# Editing a nanobody against a putative pterin-4-alpha-carbinolamine dehydratase

The starting design was a 123-residue nanobody set against a largely helical surface of its target, a putative bacterial pterin-4-alpha-carbinolamine dehydratase. All structures and binding outcomes here were computed, not measured.

Target sequence: MAVLSEKEIKEKLKHLEGWQLKGNEIYKTYKHKTFKDAIAFVNTVSDLAEEANHHPDFLIQYNKVTLTLSTHSQGGVTDNDITLAKKIDKAK

Starting nanobody: EVQLVESGGGLVQPGGSLRLSCAASGFTSFYYTVIGWVRRAPGKGEELVAYIYVWSGETWYADSVKGRFTISADISKNTAYLQMNSLRVEDTAVYYCARAALATRDVDRYVYWGQGTLVTVSS

Folding the sequences together gives this model.
């Protein structure tokens, strides 16, 4: 899977809700009503990631979950990252 | 592999009762999940009839079923249930068990689905 150019990433992100490009990664912060809601979201994303064999970085700050996606073996954002981001958006 | 398997559907007369089961497997955590029941009547779209926060037991019901249907979960069996009482002909549908990350009335937000079980309410 090839690393996407900045232009390609920005075009694909137009079809996603709230994902942003930063360096060679894309990220989004999800805010929840409670900590347990945040943990339920994390568990769903975990199952999606295992199914895709592609895993985001999780930053959990109480009721906020920041997900960061990159294809580290390729050194940038690939279609694998975009595809998983779309699945995660459907789950929220 | 995340799986949801429904059972308990069948033919029942108006005024009767059925209990649907939804066995979950392959979840990272059944406890930290939201399970919903969605039905699709012949020639109609999808209707979310109930959901439950498994960890707290909090529930929601559509007005069409409130007072007649009860959703529940048994954490020790990784199973959710829909008890359907006082069934009406208009309850005839295929019933699906589905999972969302958070409680939602938006059927498109349910990411894992079972295969469905048919409930027919007829004389």
């Amino acid at each position: 899977m090839a690393v996407l150019s900045e232009k390609e990433i920005k075009e694909k992100l137009k079809h996603l809700e709230g994902w942003q490009l930063k360096g060679n990664e894309i990220y989004k912060t999800y805010k929840h009503k409670t900590f347990k809601d945040a943990i339920a979201f994390v568990n769903t994303v975990s199952d999606l990631a295992e199914e895709a064999n592609h895993h985001p970085d999780f930053l959990i700050q109480y009721n906020k979950v920041t997900l960061t996606l990159s294809t580290h073996s390729q050194g940038g954002v690939t279609d694998n990252d975009i595809t998983l981001a779309k699945k995660i958006d459907k789950a929220k | 592999e995340v799986q949801l398997v429904e059972s308990g559907g069948g033919l029942v007369q108006p005024g009767g009762s059925l209990r649907l089961s939804c066995a979950a497997s392959g979840f990272t955590s059944f406890y930290y999940t939201v399970i919903g029941w969605v039905r699709r009547a012949p020639g109609k779209g999808e209707e979310l009839v109930a959901y439950i926060y498994v960890w707290s037991g909090e529930t929601w019901y559509a007005d069409s079923v409130k007072g007649r249907f009860t959703i529940s979960a048994d954490i020790s069996k990784n199973t959710a249930y829909l008890q359907m009482n006082s069934l009406r002909v208009e309850d005839t549908a295929v019933y699906y068990c589905a999972r969302a990350a958070l409680a939602t009335r938006d059927v498109d937000r349910y990411v894992y689905w079972g295969q469905g079980t048919l409930v027919t309410v007829s004389s």

Numbering runs sequentially along each chain and follows no antibody scheme. All three binding loops (CDRs) met the target. Binder Tyr32 and Trp55 lay against target Lys36 and Ala40, while binder Val2, Thr28, Arg99 and Tyr112 gathered around target Asp47. CDR3 also reached target Phe41, Thr44 and the C-terminal residues.

## Step 1: Tyrosine 112 to leucine

Binder Tyr112, in CDR3, rested against target Asp47. With leucine, predicted binding deteriorated relative to the start. The variant could not be placed reliably, so a need for the broad ring was only a guess.

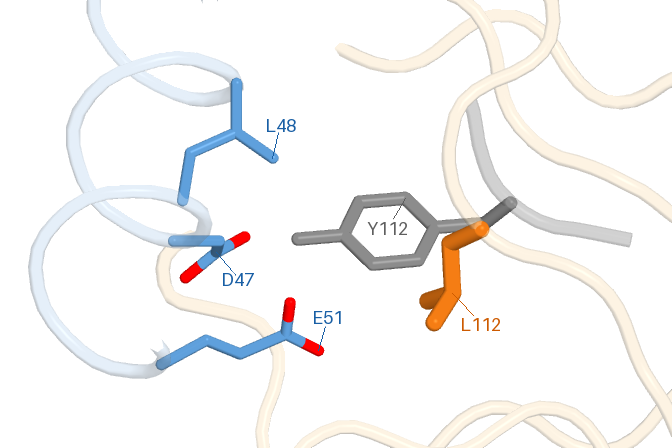
Tyrosine 112 to leucine, with the old side chain gray, the new one orange, and target Asp47, Leu48 and Glu51 blue. Only one of the repeated predictions is pictured each time, with dashes for its possible hydrogen bonds; the text goes by what most predictions agree on, which may be fewer bonds.

## Step 2: Arginine 109 to glutamate

Binder Arg109, in CDR3, hydrogen-bonded to the backbone of target Asp89 and Lys92. The glutamate variant was expected to bind less tightly than the start. Its placement was uncertain, but a carboxylate cannot replace arginine as a hydrogen-bond donor.

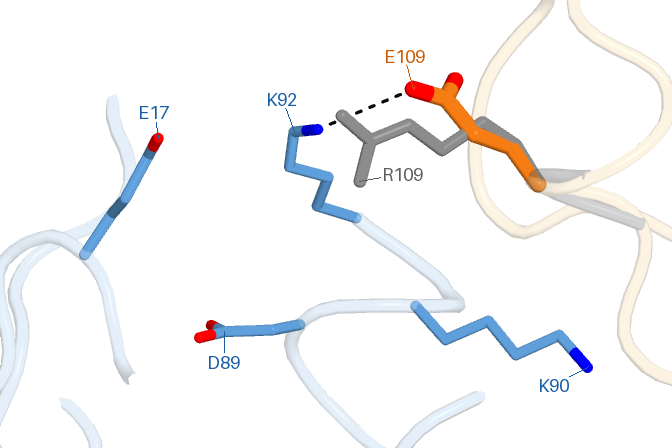
Arginine 109 to glutamate, with target Asp89, Lys90 and Lys92.

## Step 3: Leucine 102 to asparagine

Binder Leu102, in CDR3, lay against target His32, Asp37 and Lys92. Given asparagine, predicted binding rose, and this variant became the current lead. Asn102 only grazed those residues and target Phe41. An amide may have suited the mostly polar surroundings better than a hydrocarbon.

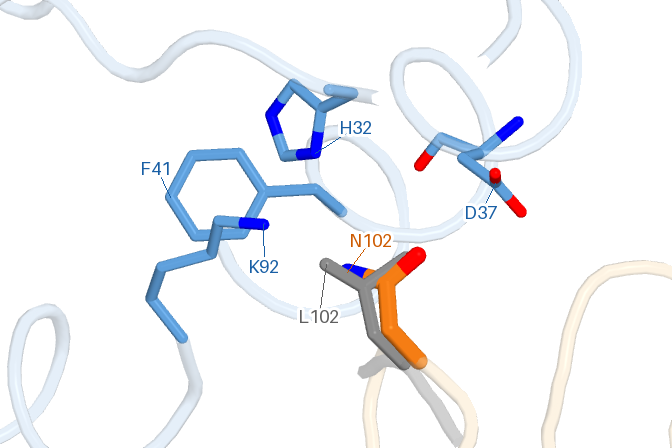
Leucine 102 to asparagine, with target His32, Asp37, Phe41 and Lys92.

## Step 4: Tyrosine 32 to histidine

Binder Tyr32, in CDR1, covered target Lys36, Ile39 and Ala40. Modelled binding with histidine worsened sharply. No dependable arrangement emerged; the smaller, more polar ring perhaps covered this patch poorly.

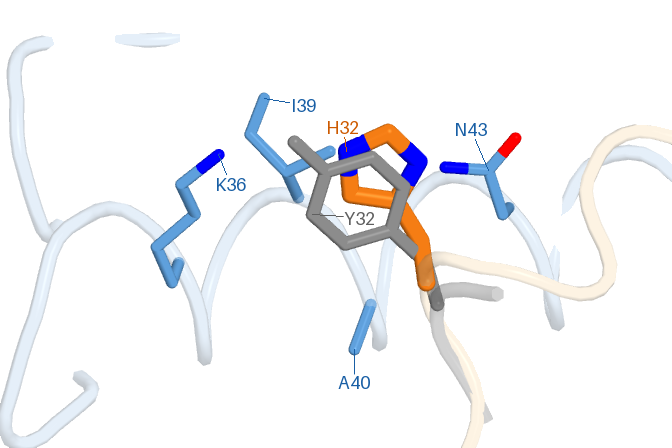
Tyrosine 32 to histidine, with target Lys36, Ile39 and Ala40.

## Step 5: Asparagine 102 to phenylalanine

Binder Asn102 skimmed target His32, Asp37, Phe41 and Lys92. The computed effect of phenylalanine was strongly unfavorable. Its contacts could not be trusted, but the result fitted the idea that hydrophobic bulk was unwelcome here.

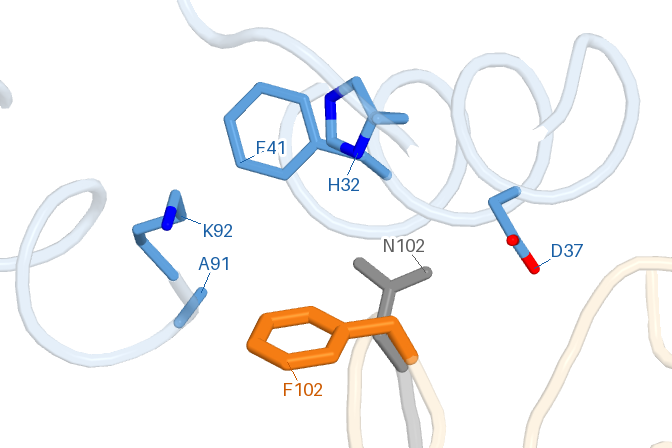
Asparagine 102 to phenylalanine, with target His32, Asp37, Phe41 and Lys92.

## Step 6: Tyrosine 32 to proline

The current lead still had Tyr32 against target Lys36, Ile39 and Ala40. For predicted binding, proline was highly detrimental. The complex was left ill defined. Proline removes the aromatic surface and constrains the backbone, and either could have mattered.

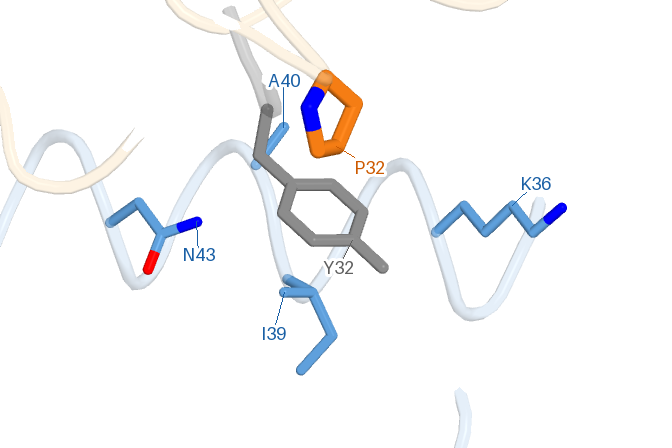
Tyrosine 32 to proline, with target Lys36, Ile39 and Ala40.

## Step 7: Alanine 101 to leucine

Binder Ala101, in CDR3, nestled against target Phe41 and Thr44. With leucine, predicted binding deteriorated greatly versus the current lead. No reliable fit was found, possibly because a space suited to a methyl group could not take leucine.

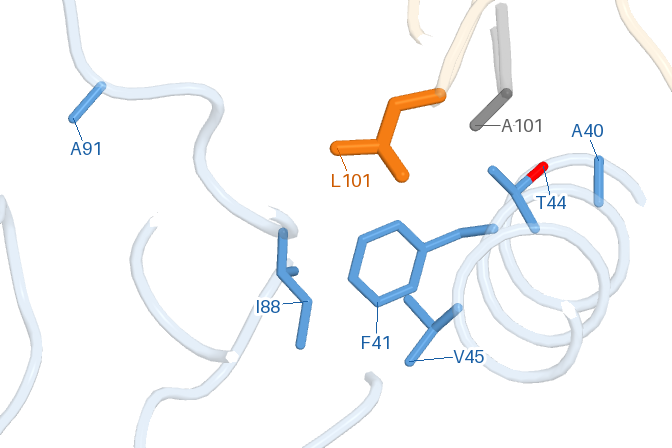
Alanine 101 to leucine, with target Phe41, Thr44 and Ala91.

## Step 8: Tyrosine 112 to isoleucine

In the current lead, Tyr112 touched target Asp47 and Leu48. The isoleucine variant was expected to bind far less tightly. As with leucine, the geometry was uncertain, hinting that a branched aliphatic chain could not stand in for tyrosine.

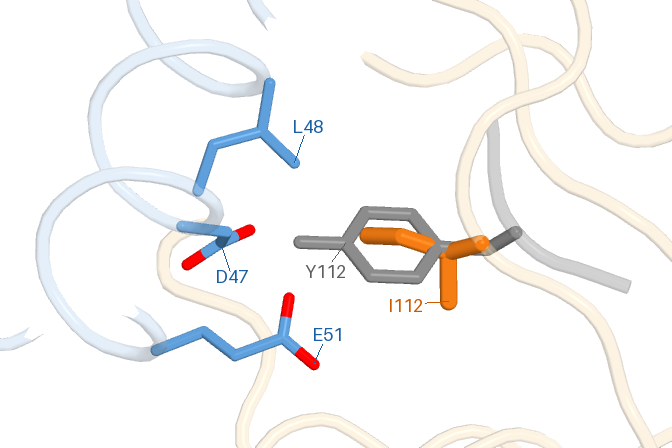
Tyrosine 112 to isoleucine, with target Asp47, Leu48 and Glu51.

## Step 9: Tyrosine 53 to arginine

Binder Tyr53, in CDR2, only brushed target Asp37. Given arginine, modelled binding rose, and the edit joined Asn102 in the current lead. Arg53 likewise scarcely reached Asp37, while binder Tyr112 gained a hydrogen bond to the backbone of target Asp47. Charge attraction may have helped, though the local contacts did not explain the gain.

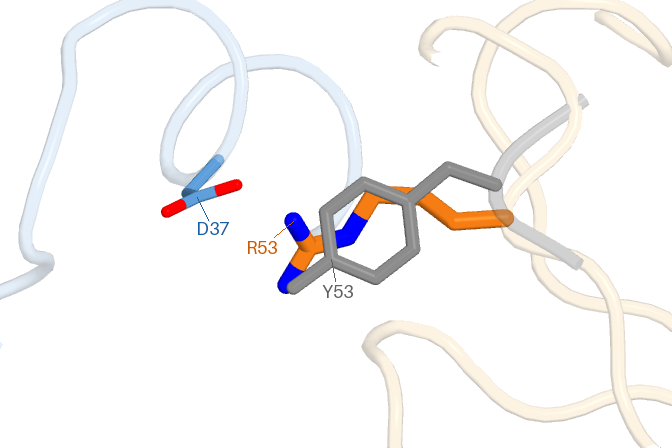
Tyrosine 53 to arginine, with target Asp37.

## Step 10: Valine 111 to tyrosine

Binder Val111, in CDR3, sat against target Lys90 and Ala91. Predicted binding with tyrosine worsened markedly. Tyr111 touched target Leu48 and Ala91 and hydrogen-bonded to Thr44, and binder Tyr31 gained a bond to target Lys36. However, binder Arg99 lost its bond to Thr44, and binder Tyr112 lost packing on target Asp47 and a bond to the Leu48 backbone. The large ring apparently displaced its neighbors.

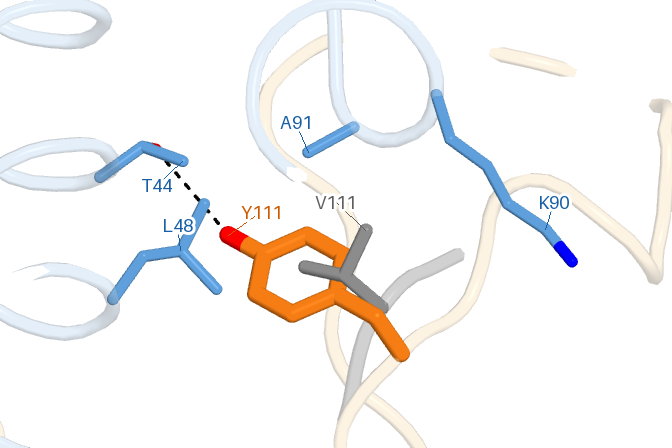
Valine 111 to tyrosine, with target Thr44, Leu48, Lys90 and Ala91.

## Step 11: Arginine 109 to tryptophan

Binder Arg109 bonded to the backbone of target Asp89 and lay against Lys92, close to its like charge. The computed effect of tryptophan was strongly unfavorable. Trp109 leaned on target Lys90 and Lys92 without the hydrogen bond, which seemingly mattered more than relief from repulsion.

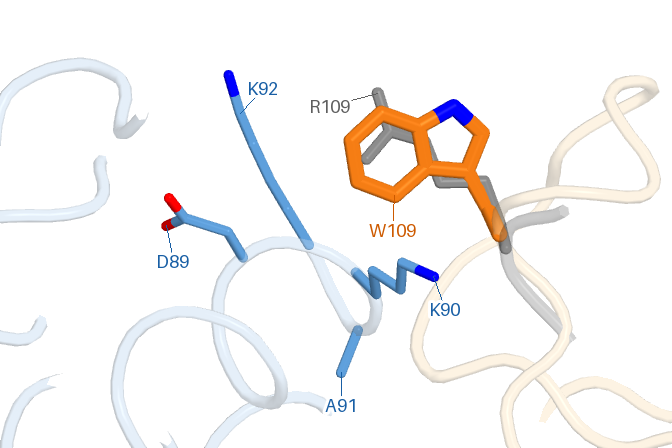
Arginine 109 to tryptophan, with target Asp89, Lys90, Ala91 and Lys92.

## Step 12: Asparagine 102 to serine

Binder Asn102 now lightly touched target His32, Asp37, Ala40 and Phe41. For predicted binding, serine was detrimental. Ser102 merely grazed target Lys92, although binder Ala101 gained contact with target Ala91. Polarity alone seemed insufficient, and asparagine's longer reach may have counted.

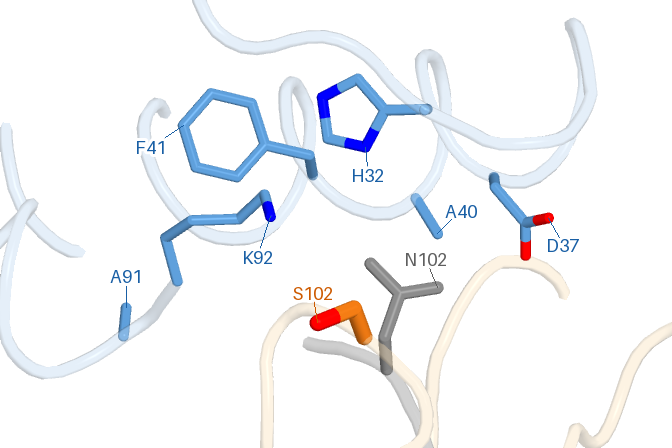
Asparagine 102 to serine, with target His32, Asp37, Phe41 and Lys92.

## Step 13: Arginine 99 to glutamine

Binder Arg99, in CDR3, hydrogen-bonded to target Thr44 and formed a salt bridge with Asp47. With glutamine, predicted binding improved, and the edit was carried into the current lead.

Gln99 kept the Thr44 bond but gave up the salt bridge. Binder Thr28 gained packing on target Asn43 and a hydrogen bond to Ser46, while binder Val111 and Tyr112 lost contact with target Lys90 and Leu48, respectively. The shorter side chain may have let CDR1 settle closer to the helix.

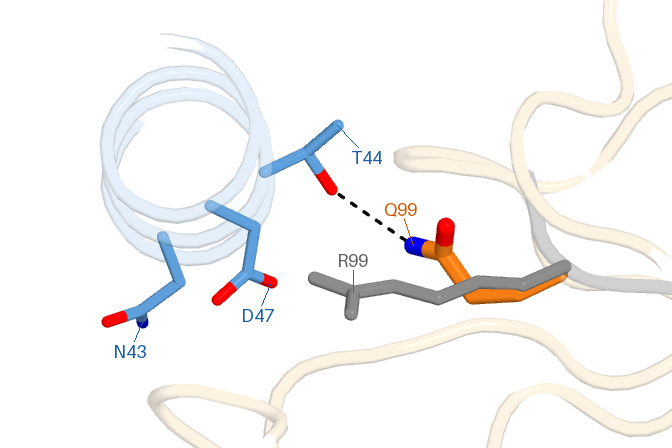
Arginine 99 to glutamine, with target Asn43, Thr44 and Asp47.

## Step 14: Arginine 109 to tryptophan, alongside Gln99

Binder Arg109 now rested on target Lys92 and bonded to its backbone. The tryptophan variant was expected to bind far less tightly than the current lead. It again met target Lys90 and Lys92 with no hydrogen bond, supporting the inference that packing could not replace that link.

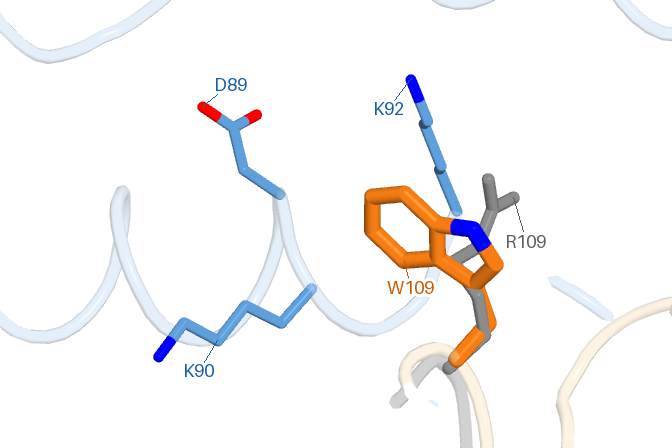
Arginine 109 to tryptophan, with target Asp89, Lys90 and Lys92.

## Step 15: Serine 29 to threonine

Binder Ser29, in CDR1, touched target Asn43. Given threonine, modelled binding dropped. Thr29 kept the Asn43 contact, but neighboring Thr28 lost its own. Binder Arg53 gained a salt bridge to target Asp37 and binder Tyr112 regained target Leu48, so the contacts gave no clear explanation. The added methyl perhaps nudged CDR1.

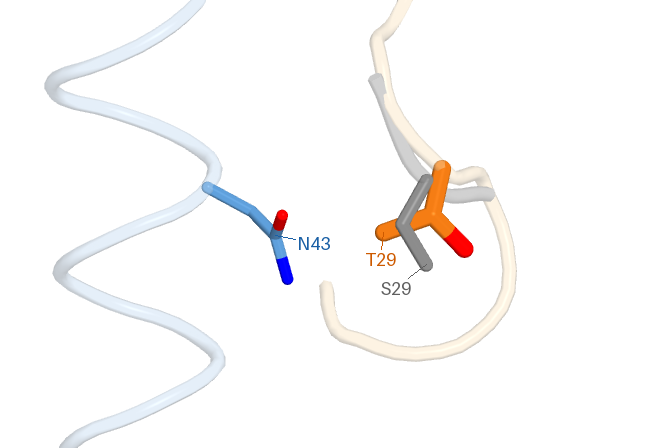
Serine 29 to threonine, with target Asn43.

## Step 16: Tyrosine 32 to phenylalanine

Binder Tyr32 still covered target Lys36, Ile39 and Ala40. Predicted binding with phenylalanine held about level, and the current lead kept tyrosine. Phe32 made the same contacts, and binder Arg53 gained a salt bridge to target Asp37. Taken with histidine and proline, this suggested that the six-membered aromatic ring mattered and the hydroxyl was dispensable.

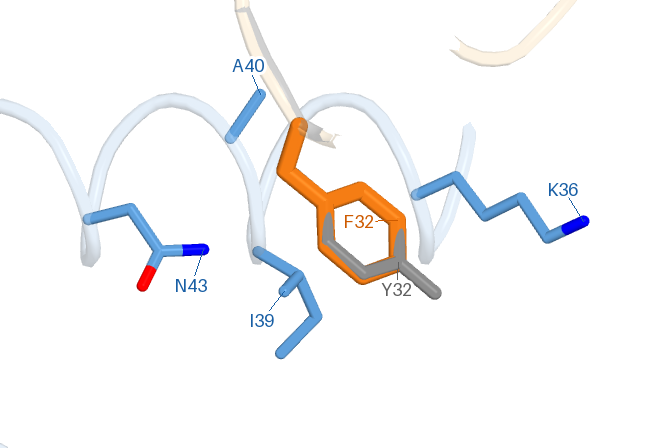
Tyrosine 32 to phenylalanine, with target Lys36, Ile39 and Ala40.

## Step 17: Phenylalanine 27 to threonine

Binder Phe27, in CDR1, made only glancing contact with target Asp47. The computed effect of threonine was strongly unfavorable. Thr27 hydrogen-bonded to Asp47, but binder Gln99 lost its bond to target Thr44. The ring may have been supporting the loops from within.

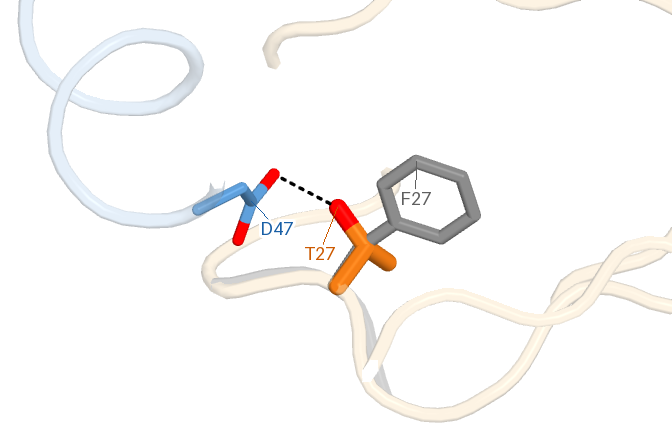
Phenylalanine 27 to threonine, with target Asp47.

## Step 18: Alanine 101 to valine

Binder Ala101 remained against target Phe41 and Thr44. For predicted binding, valine was highly detrimental. Val101 kept both contacts and added target Ala91, so lost packing was no explanation. As with leucine, crowding was a plausible cause.

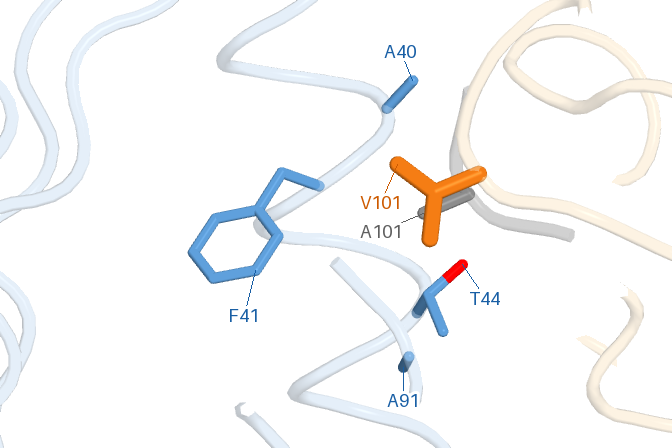
Alanine 101 to valine, with target Phe41, Thr44 and Ala91.

## The resulting design

The best design was the lead from step 13, combining tyrosine 53 to arginine, arginine 99 to glutamine and leucine 102 to asparagine. Its predicted binding was far better than the start's, and its interface was modelled with confidence.

Final nanobody: EVQLVESGGGLVQPGGSLRLSCAASGFTSFYYTVIGWVRRAPGKGEELVAYIRVWSGETWYADSVKGRFTISADISKNTAYLQMNSLRVEDTAVYYCAQAANATRDVDRYVYWGQGTLVTVSS

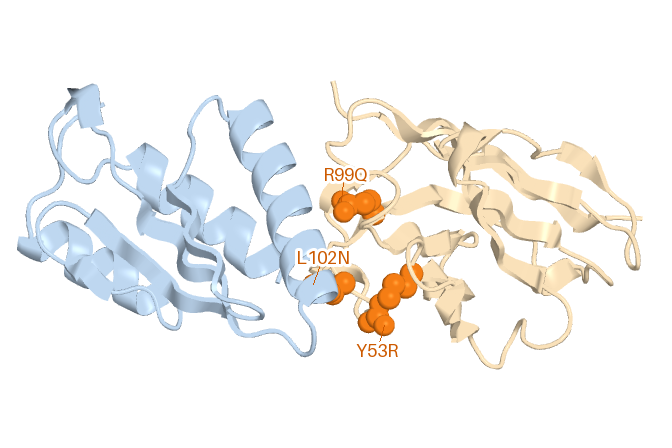
The final complex, with the target pale blue, the binder pale orange, and the changed side chains Arg53, Gln99 and Asn102 as orange spheres.

## What this target wants from a binder

In CDR1, the predictions favored tyrosine or phenylalanine at 32, over target Lys36, Ile39 and Ala40, and preferred Phe27 and Ser29 to threonine. Binder Thr28 bonded to target Ser46 and Asp47, although it went untested, as did the contacting residues Val2 and Trp55. In CDR2, arginine was preferred to tyrosine at 53, near target Asp37.

In CDR3, they favored glutamine at 99 for target Thr44, a small alanine at 101 against target Phe41, and a mid-sized polar asparagine at 102. They also favored Arg109 bonding to the target's C-terminal backbone, a compact Val111 on target Ala91, and Tyr112, which in the final model bonded to target Glu51 and the Asp47 backbone.

The predictions argued against extra bulk at binder positions 101 and 111, hydrophobic or very short side chains at 102, aliphatic replacements at 112, histidine or proline at 32, and glutamate or tryptophan at 109. They did not reward new contacts that came at the expense of the hydrogen bond between binder position 99 and target Thr44.